Side-chain substitutions in a minibinder against a Paracoccus peptidase inhibitor I78 family protein

The target was a peptidase inhibitor I78 family protein from Paracoccus.

Target sequence: MQKFNRATAFALPGLLLTLAACATTNYTVSSQSCDLRRHQALVGQNVGGITLPPTLRRQEVPFGSSPSMANDPSRLTMFVDVKGWIVQVACG

Starting minibinder sequence: HHPEHEFIARALMLMTEEQIERLIRGKAQDYKNEIRNAKGERDRRRKKRELREFYSDLKDFYRKHAKTPDDKRKLRHAIRIFKREEKRILG

Computed backbone of the complex, before any changes:
């Protein structure tokens, strides 16, 4: 007598639904590479209230810190105050 | 003198009026939340002083550093918006 007949509880349908939900994420700015014109829209927003593509290279530079010098024009740099308000953006 | 307030004020001169309004309303909301969540009357009074200090520092920066008509227009816009929010919060 086989006890494995009822082991068909594969949760693949739930996994597929999860992937579809991730694919419809609304980004605050959809660019996957630093675009100074488009990323200016982030100025005046809070880093806790934005959603950016995971493929976008970026750094947050808080008040009192210096940006890293990666020399990467595709990377977004966001200068933020102590509460996370974006006051300036740059590419580099 | 509060270096972060100068940092913010310099940034305001590089923003559009829409960006200024968004940032300044956000700053005011942060102060409102801090005052609402204060632990006791002494803490609440301190939070209110911090809000007033930010307003005062914006005005001081305007007086000292606003050189061009455009700089003056942007900082006056920020000051006007924050004063309106301050009145609603403290009023």
């Amino acid at each position: 007598m086989q006890k494995f007949n009822r082991a068909t509880a594969f949760a693949l349908p739930g996994l597929l639904l999860t992937l579809a939900a991730c694919a419809t994420t609304n980004y605050t700015v959809s660019s996957q590479s630093c675009d100074l014109r488009r990323h200016q829209a982030l100025v005046g927003q809070n880093v806790g209230g934005i959603t950016l593509p995971p493929t976008l290279r970026r750094q947050e530079v808080p008040f009192g810190s210096s940006p890293s010098m990666a020399n990467d024009p595709s990377r977004l740099t966001m200068f933020v105050d102590v509460k996370g308000w974006i006051v300036q953006v740059a590419c580099g | 003198h509060h270096p972060e307030h100068e940092f913010i004020a310099r940034a305001l001169m590089l923003m559009t009026e829409e960006q200024i309004e968004r940032l300044i309303r956000g700053k005011a909301q942060d102060y409102k939340n801090e005052i609402r969540n204060a632990k006791g009357e002494r803490d609440r009074r301190r939070k209110k002083r911090e809000l007033r200090e930010f307003y005062s520092d914006l005005k001081d920066f305007y007086r000292k550093h606003a050189k061009t008509p455009d700089d003056k227009r942007k900082l006056r816009h920020a000051i006007r918006i924050f004063k309106r929010e301050e009145k609603r919060i403290l009023g």

Every structure and binding outcome described here came from computation rather than experiment.

1. The substitution E4->D, in the binder's first helix, was predicted to destabilize the complex severely. E4 had rested against target F63 and V82 and hydrogen-bonded to the V82 backbone, despite the like charge of target D81 nearby. The mutant could not be placed reliably; since aspartate keeps the charge, its shorter reach may have been responsible. The starting design remained the current lead.

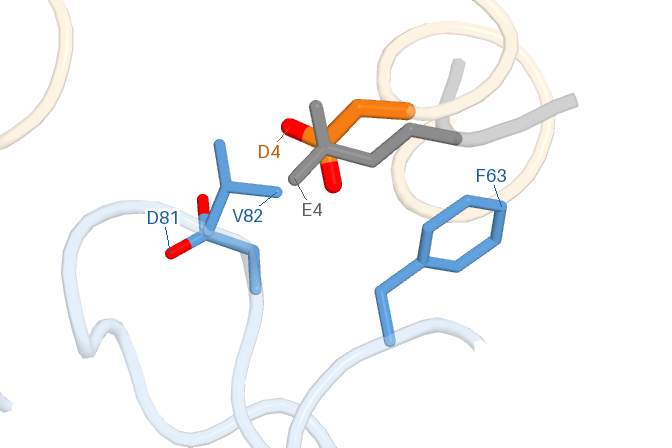
Binder E4->D, with the old side chain in gray, the new one in orange, and target F63, D81 and V82 in blue. In every panel, a dashed line is a polar contact in that particular model; a bond that most other predictions lack is treated as absent in the text.

2. F7->H, also in the first helix, brought a large predicted destabilization. F7 had lain against target F63, D81 and V87, and no dependable binding mode emerged with histidine. A smaller, more polar ring probably suited this largely hydrophobic patch less well.

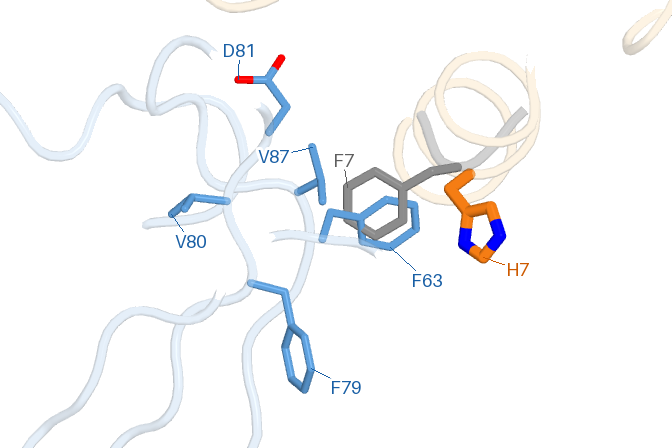
Binder F7->H beside target F63, F79, V80, D81 and V87.

3. Together, E4->D, D30->L and E34->I were predicted to destabilize the complex greatly. In the binder's second helix, D30 had touched and hydrogen-bonded to target W85, while E34 had formed a salt bridge with target K83. Aliphatic side chains can supply neither polar interaction, but their cost was unclear because E4->D had been damaging alone.

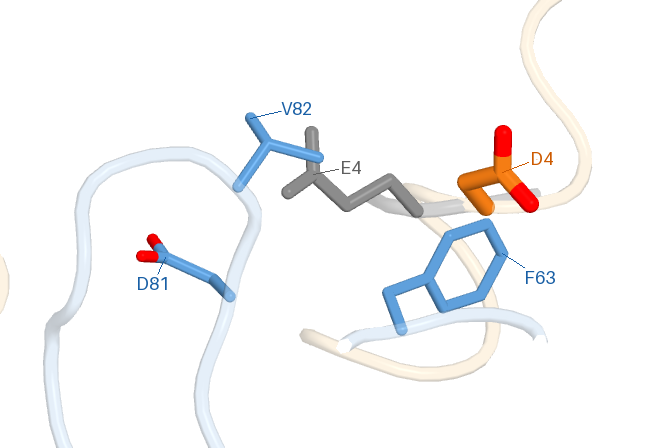
Binder E4->D near target F63, D81 and V82.

4. With E4->H, the modelled complex was strongly destabilized. Histidine should have eased any repulsion from target D81, yet the binder's position became uncertain. This suggested that the fit of glutamate against target F63 and V82 mattered more than the neighbouring charge.

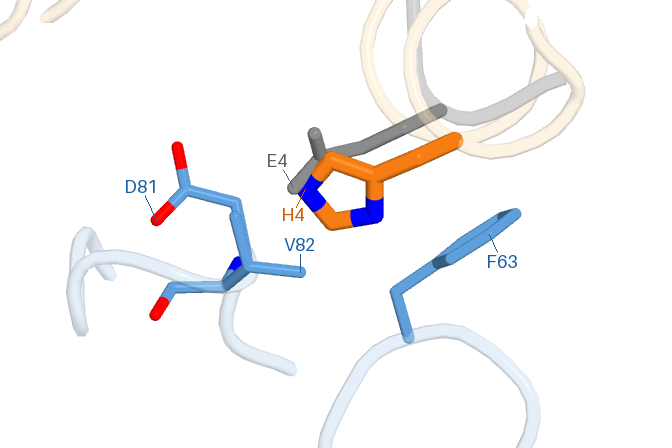
Target F63, D81 and V82 around binder E4->H.

5. The mutant carrying E4->K, A11->S and R22->E was predicted to form a far less stable complex. Binder A11 had touched target V87, and R22 had hydrogen-bonded to the backbone of target A41 and V43 while lying along G44 and Q45. Glutamate cannot donate such bonds, and any attraction between K4 and target D81 apparently did not compensate. The individual effects could not be separated.

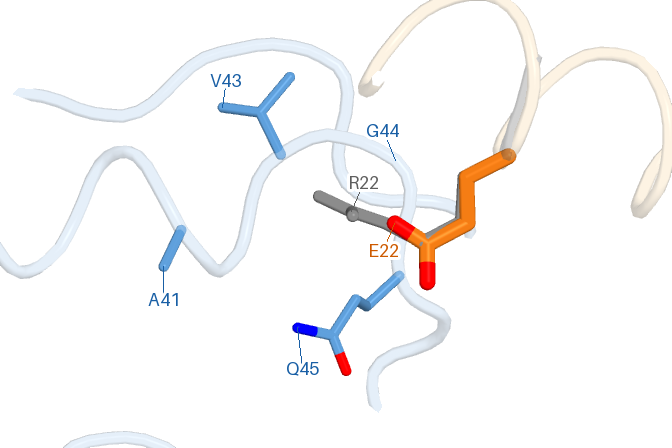
Binder R22->E with target A41, V43, G44 and Q45.

6. A sharp predicted destabilization followed F7->I, M15->I and R22->E. The binder lost its aromatic ring beside target F63, the flexible loop methionine that had met target V43 and V87, and again the arginine's hydrogen-bond donors. Any of these might have contributed, and no trustworthy structure was available to distinguish them.

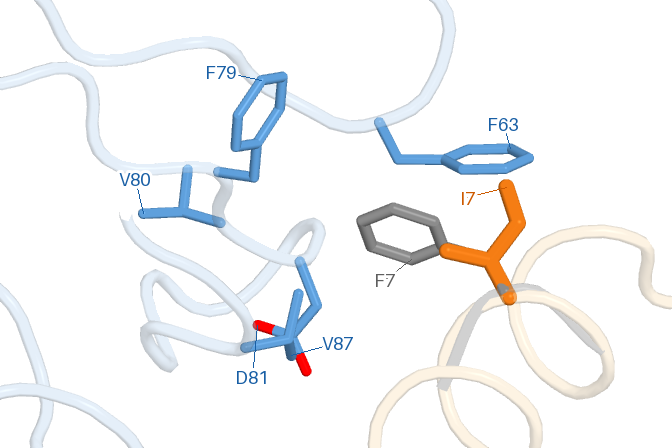
Binder F7->I among target F63, F79, V80, D81 and V87.

7. Combining E4->P, F7->Y and D71->E was predicted to destabilize the complex severely. Binder D71, in the fourth helix, had made no lasting target contact. Proline removed the side chain that had bonded to target V82 and may have distorted the first helix, although this mutant alone could not apportion the loss.

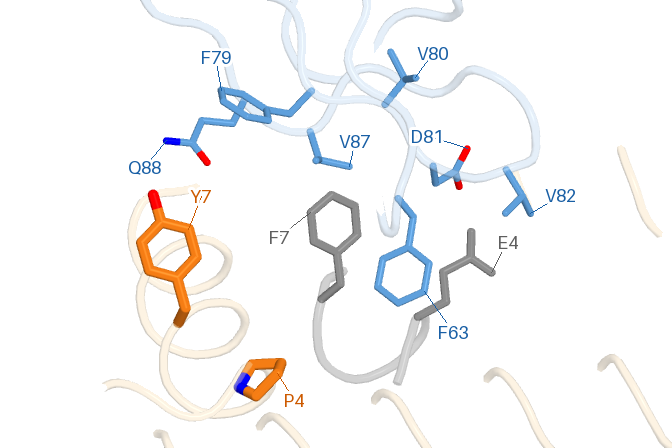
Binder E4->P and F7->Y with target residues including F63, V80, V82 and V87.

8. E4->Y left the computed complex much less stable. Tyrosine might in principle have stacked on target F63, but no well-defined arrangement appeared. As with histidine, a ring seemed unable to replace glutamate at the backbone of target V82.

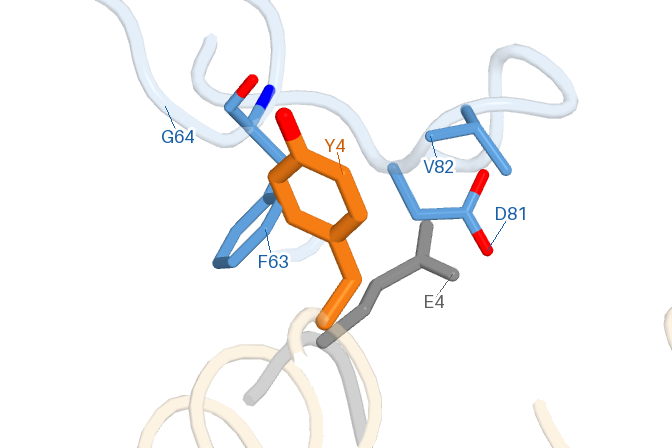
Binder E4->Y next to target F63, G64, D81 and V82.

9. For E4->Y, F7->Q and D30->E, the prediction was again a large destabilization. Glutamine put a polar group where binder F7 had met target F63 and V87, and glutamate lengthened the side chain that had bonded to target W85. Neither could be judged separately, since E4->Y had caused a severe loss by itself.

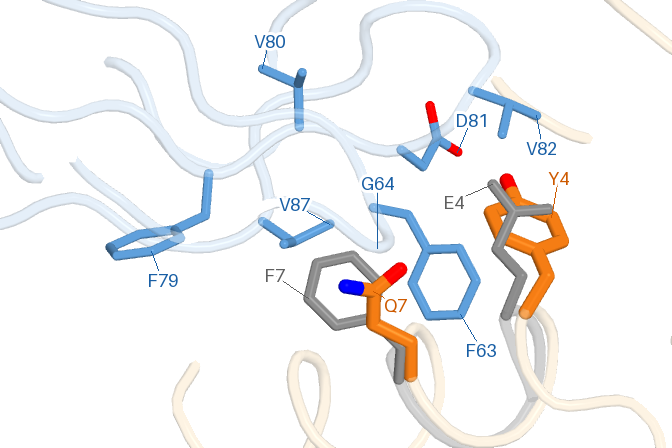
Binder E4->Y and F7->Q with target residues including F63, D81, V82 and V87.

10. On its own, F7->Y was predicted to stabilize the complex, and this mutant became the current lead. Y7 kept the packing against target F63 and V87, gave up that against D81, and added a hydrogen bond to the target V80 backbone. The hydroxyl probably supplied a polar anchor while preserving the aromatic fit. In hindsight, the loss in mutant 7 pointed to the accompanying substitutions, most plausibly E4->P.

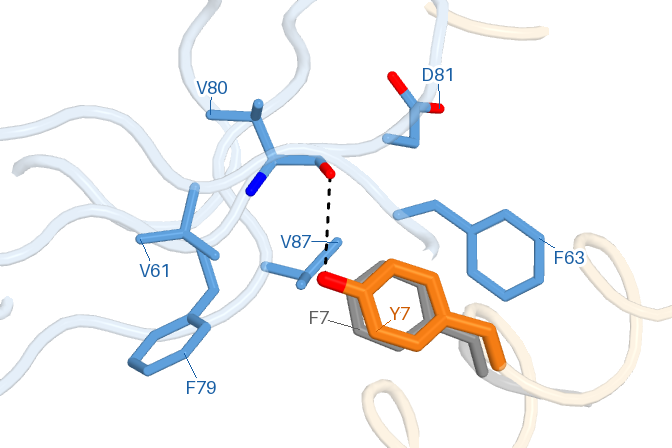
Binder F7->Y amid target V61, F63, F79, V80, D81 and V87.

11. Relative to the new lead, E4->L, Y7->F and D30->L were predicted to destabilize the complex heavily. Each removed a hydrogen-bonding group, whose partners had been target V82, V80 and W85, respectively. The binder found no convincing placement, suggesting that hydrophobic contact could not stand in for this set of bonds.

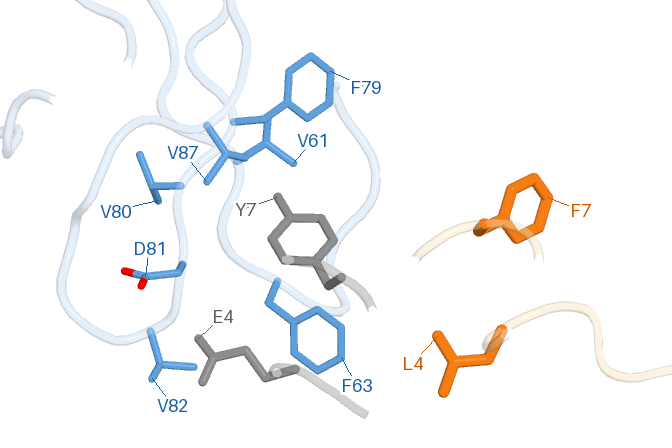
Binder E4->L and Y7->F with target residues including F63, V80, V82 and V87.

12. K27->I, in the second helix, produced a steep fall in predicted complex stability. K27 had formed a salt bridge with target D81 while lying against target W85. Isoleucine offers a nonpolar surface but lacks both the charge and the reach of lysine, which probably explained the loss.

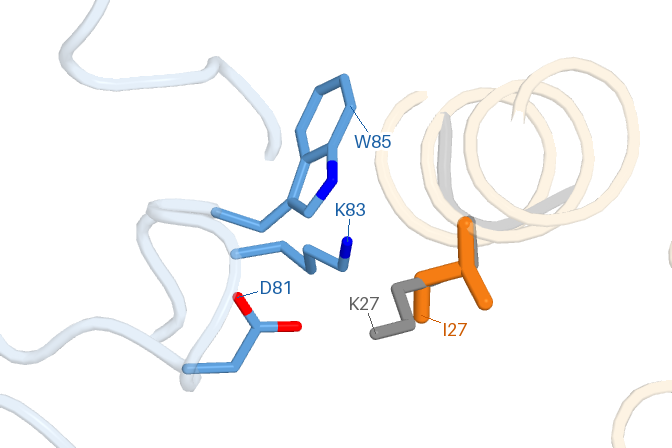
Binder K27->I facing target D81, K83 and W85.

13. Predicted stability was essentially unchanged by A11->H. Histidine retained the contact with target V87 and added packing and a hydrogen bond with target Q88. The position evidently had room for a larger residue, but the extra contacts gave no clear benefit, and the current lead kept alanine.

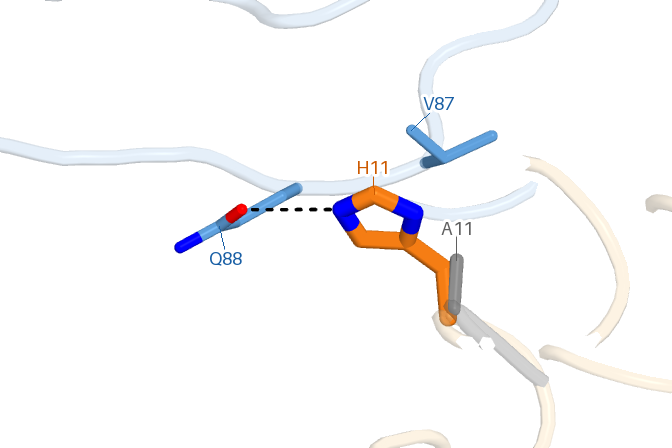
Binder A11->H alongside target V87 and Q88.

14. L23->P was predicted to destabilize the complex greatly. L23 had leaned on target W85 from within the second helix. Proline lacks a backbone amide hydrogen, so besides removing the leucine contact it may have bent the helix that presented binder R22, K27 and D30.

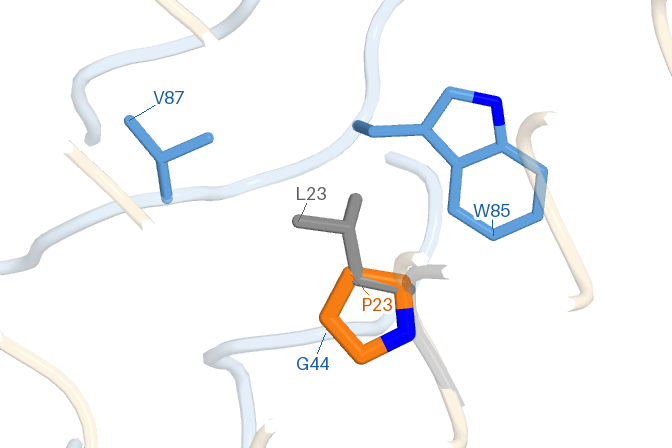
Binder L23->P near target G44, W85 and V87.

15. H1->S, E21->D and Y62->K were jointly predicted to stabilize the complex, and all were carried into the current lead. These binder positions, at the N-terminus and in the second and third helices, had no persistent target contact before or after. Elsewhere, binder D30 gained packing against target K83, and binder P3 lost its contact with target F63. These shifts did not clearly explain the gain, and no single substitution could be credited.

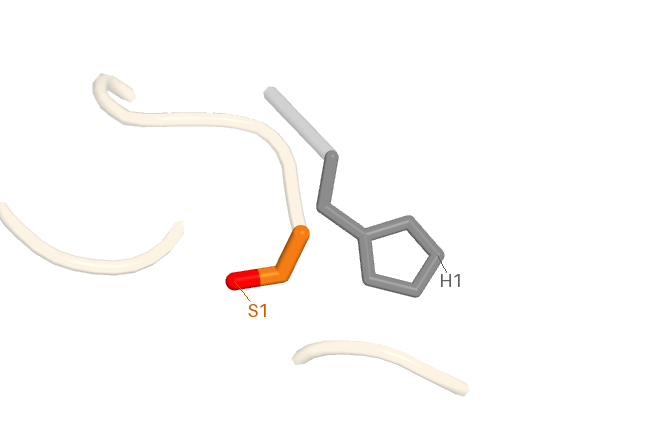
Binder H1->S, with no target residue close enough to be drawn.

16. Introducing E4->I, A11->M and K27->R strongly destabilized the predicted complex, and the current lead was retained. The binder shifted to a different orientation. Its residue 4 moved from target F63 and V82 to P67, F79, A90 and G92, and its residue 11 from target V87 to F63 and G64. R27 hydrogen-bonded to target S66 and touched M69, whereas lysine had engaged target D81 and W85. The new contacts apparently did not repay the loss of the original arrangement.

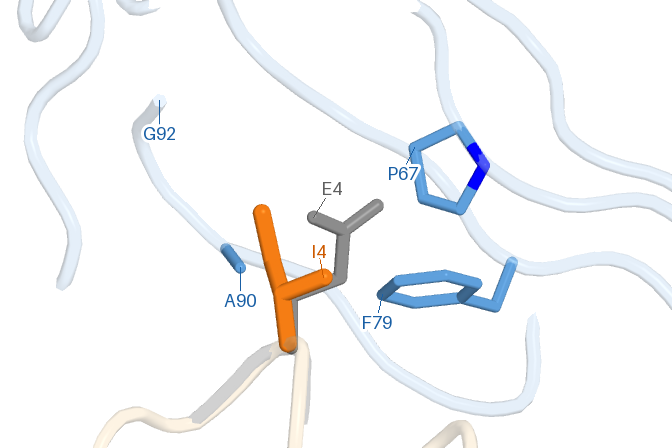
Binder E4->I with target P67, F79, A90 and G92.

The best design overall was mutant 15, which carried H1->S, F7->Y, E21->D and Y62->K. It had a confidently modelled interface and was predicted to form a far more stable complex than the starting design.

Final sequence: SHPEHEYIARALMLMTEEQIDRLIRGKAQDYKNEIRNAKGERDRRRKKRELREFYSDLKDFKRKHAKTPDDKRKLRHAIRIFKREEKRILG

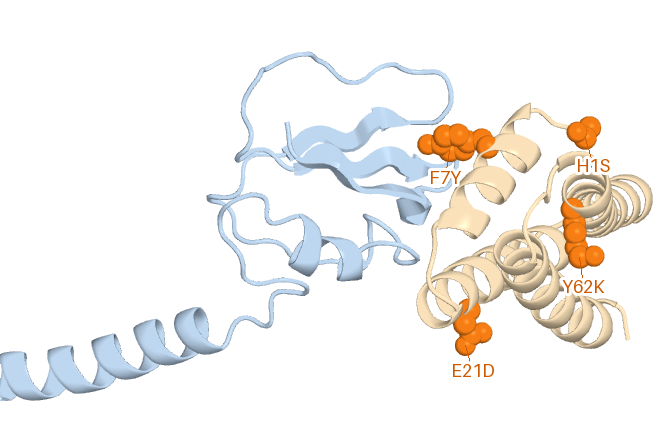
The whole final complex, with the target in pale blue, the binder in pale orange and the side chains that differ from the start as orange spheres.

The predictions favored a binder that paired hydrophobic packing with precisely placed polar groups. In the first helix, this meant glutamate at position 4, reaching the target V82 backbone, and tyrosine at position 7, covering target F63 and V87 while bonding to the V80 backbone. Position 11 accepted alanine or histidine. In the second helix, the models favored leucine at 23 against target W85 and lysine at 27 opposite target D81. Binder I8, M15, Q19, R22, D30 and E34 completed the interface, with M15 on the target's V43 and V87, Q19 and R22 bonding to its backbone, and the two acids beside its K83 and W85, although none was tested alone. The predictions argued against replacing E4, placing histidine at position 7, introducing proline at 23, or trading the salt bridge at 27 for a hydrophobic side chain.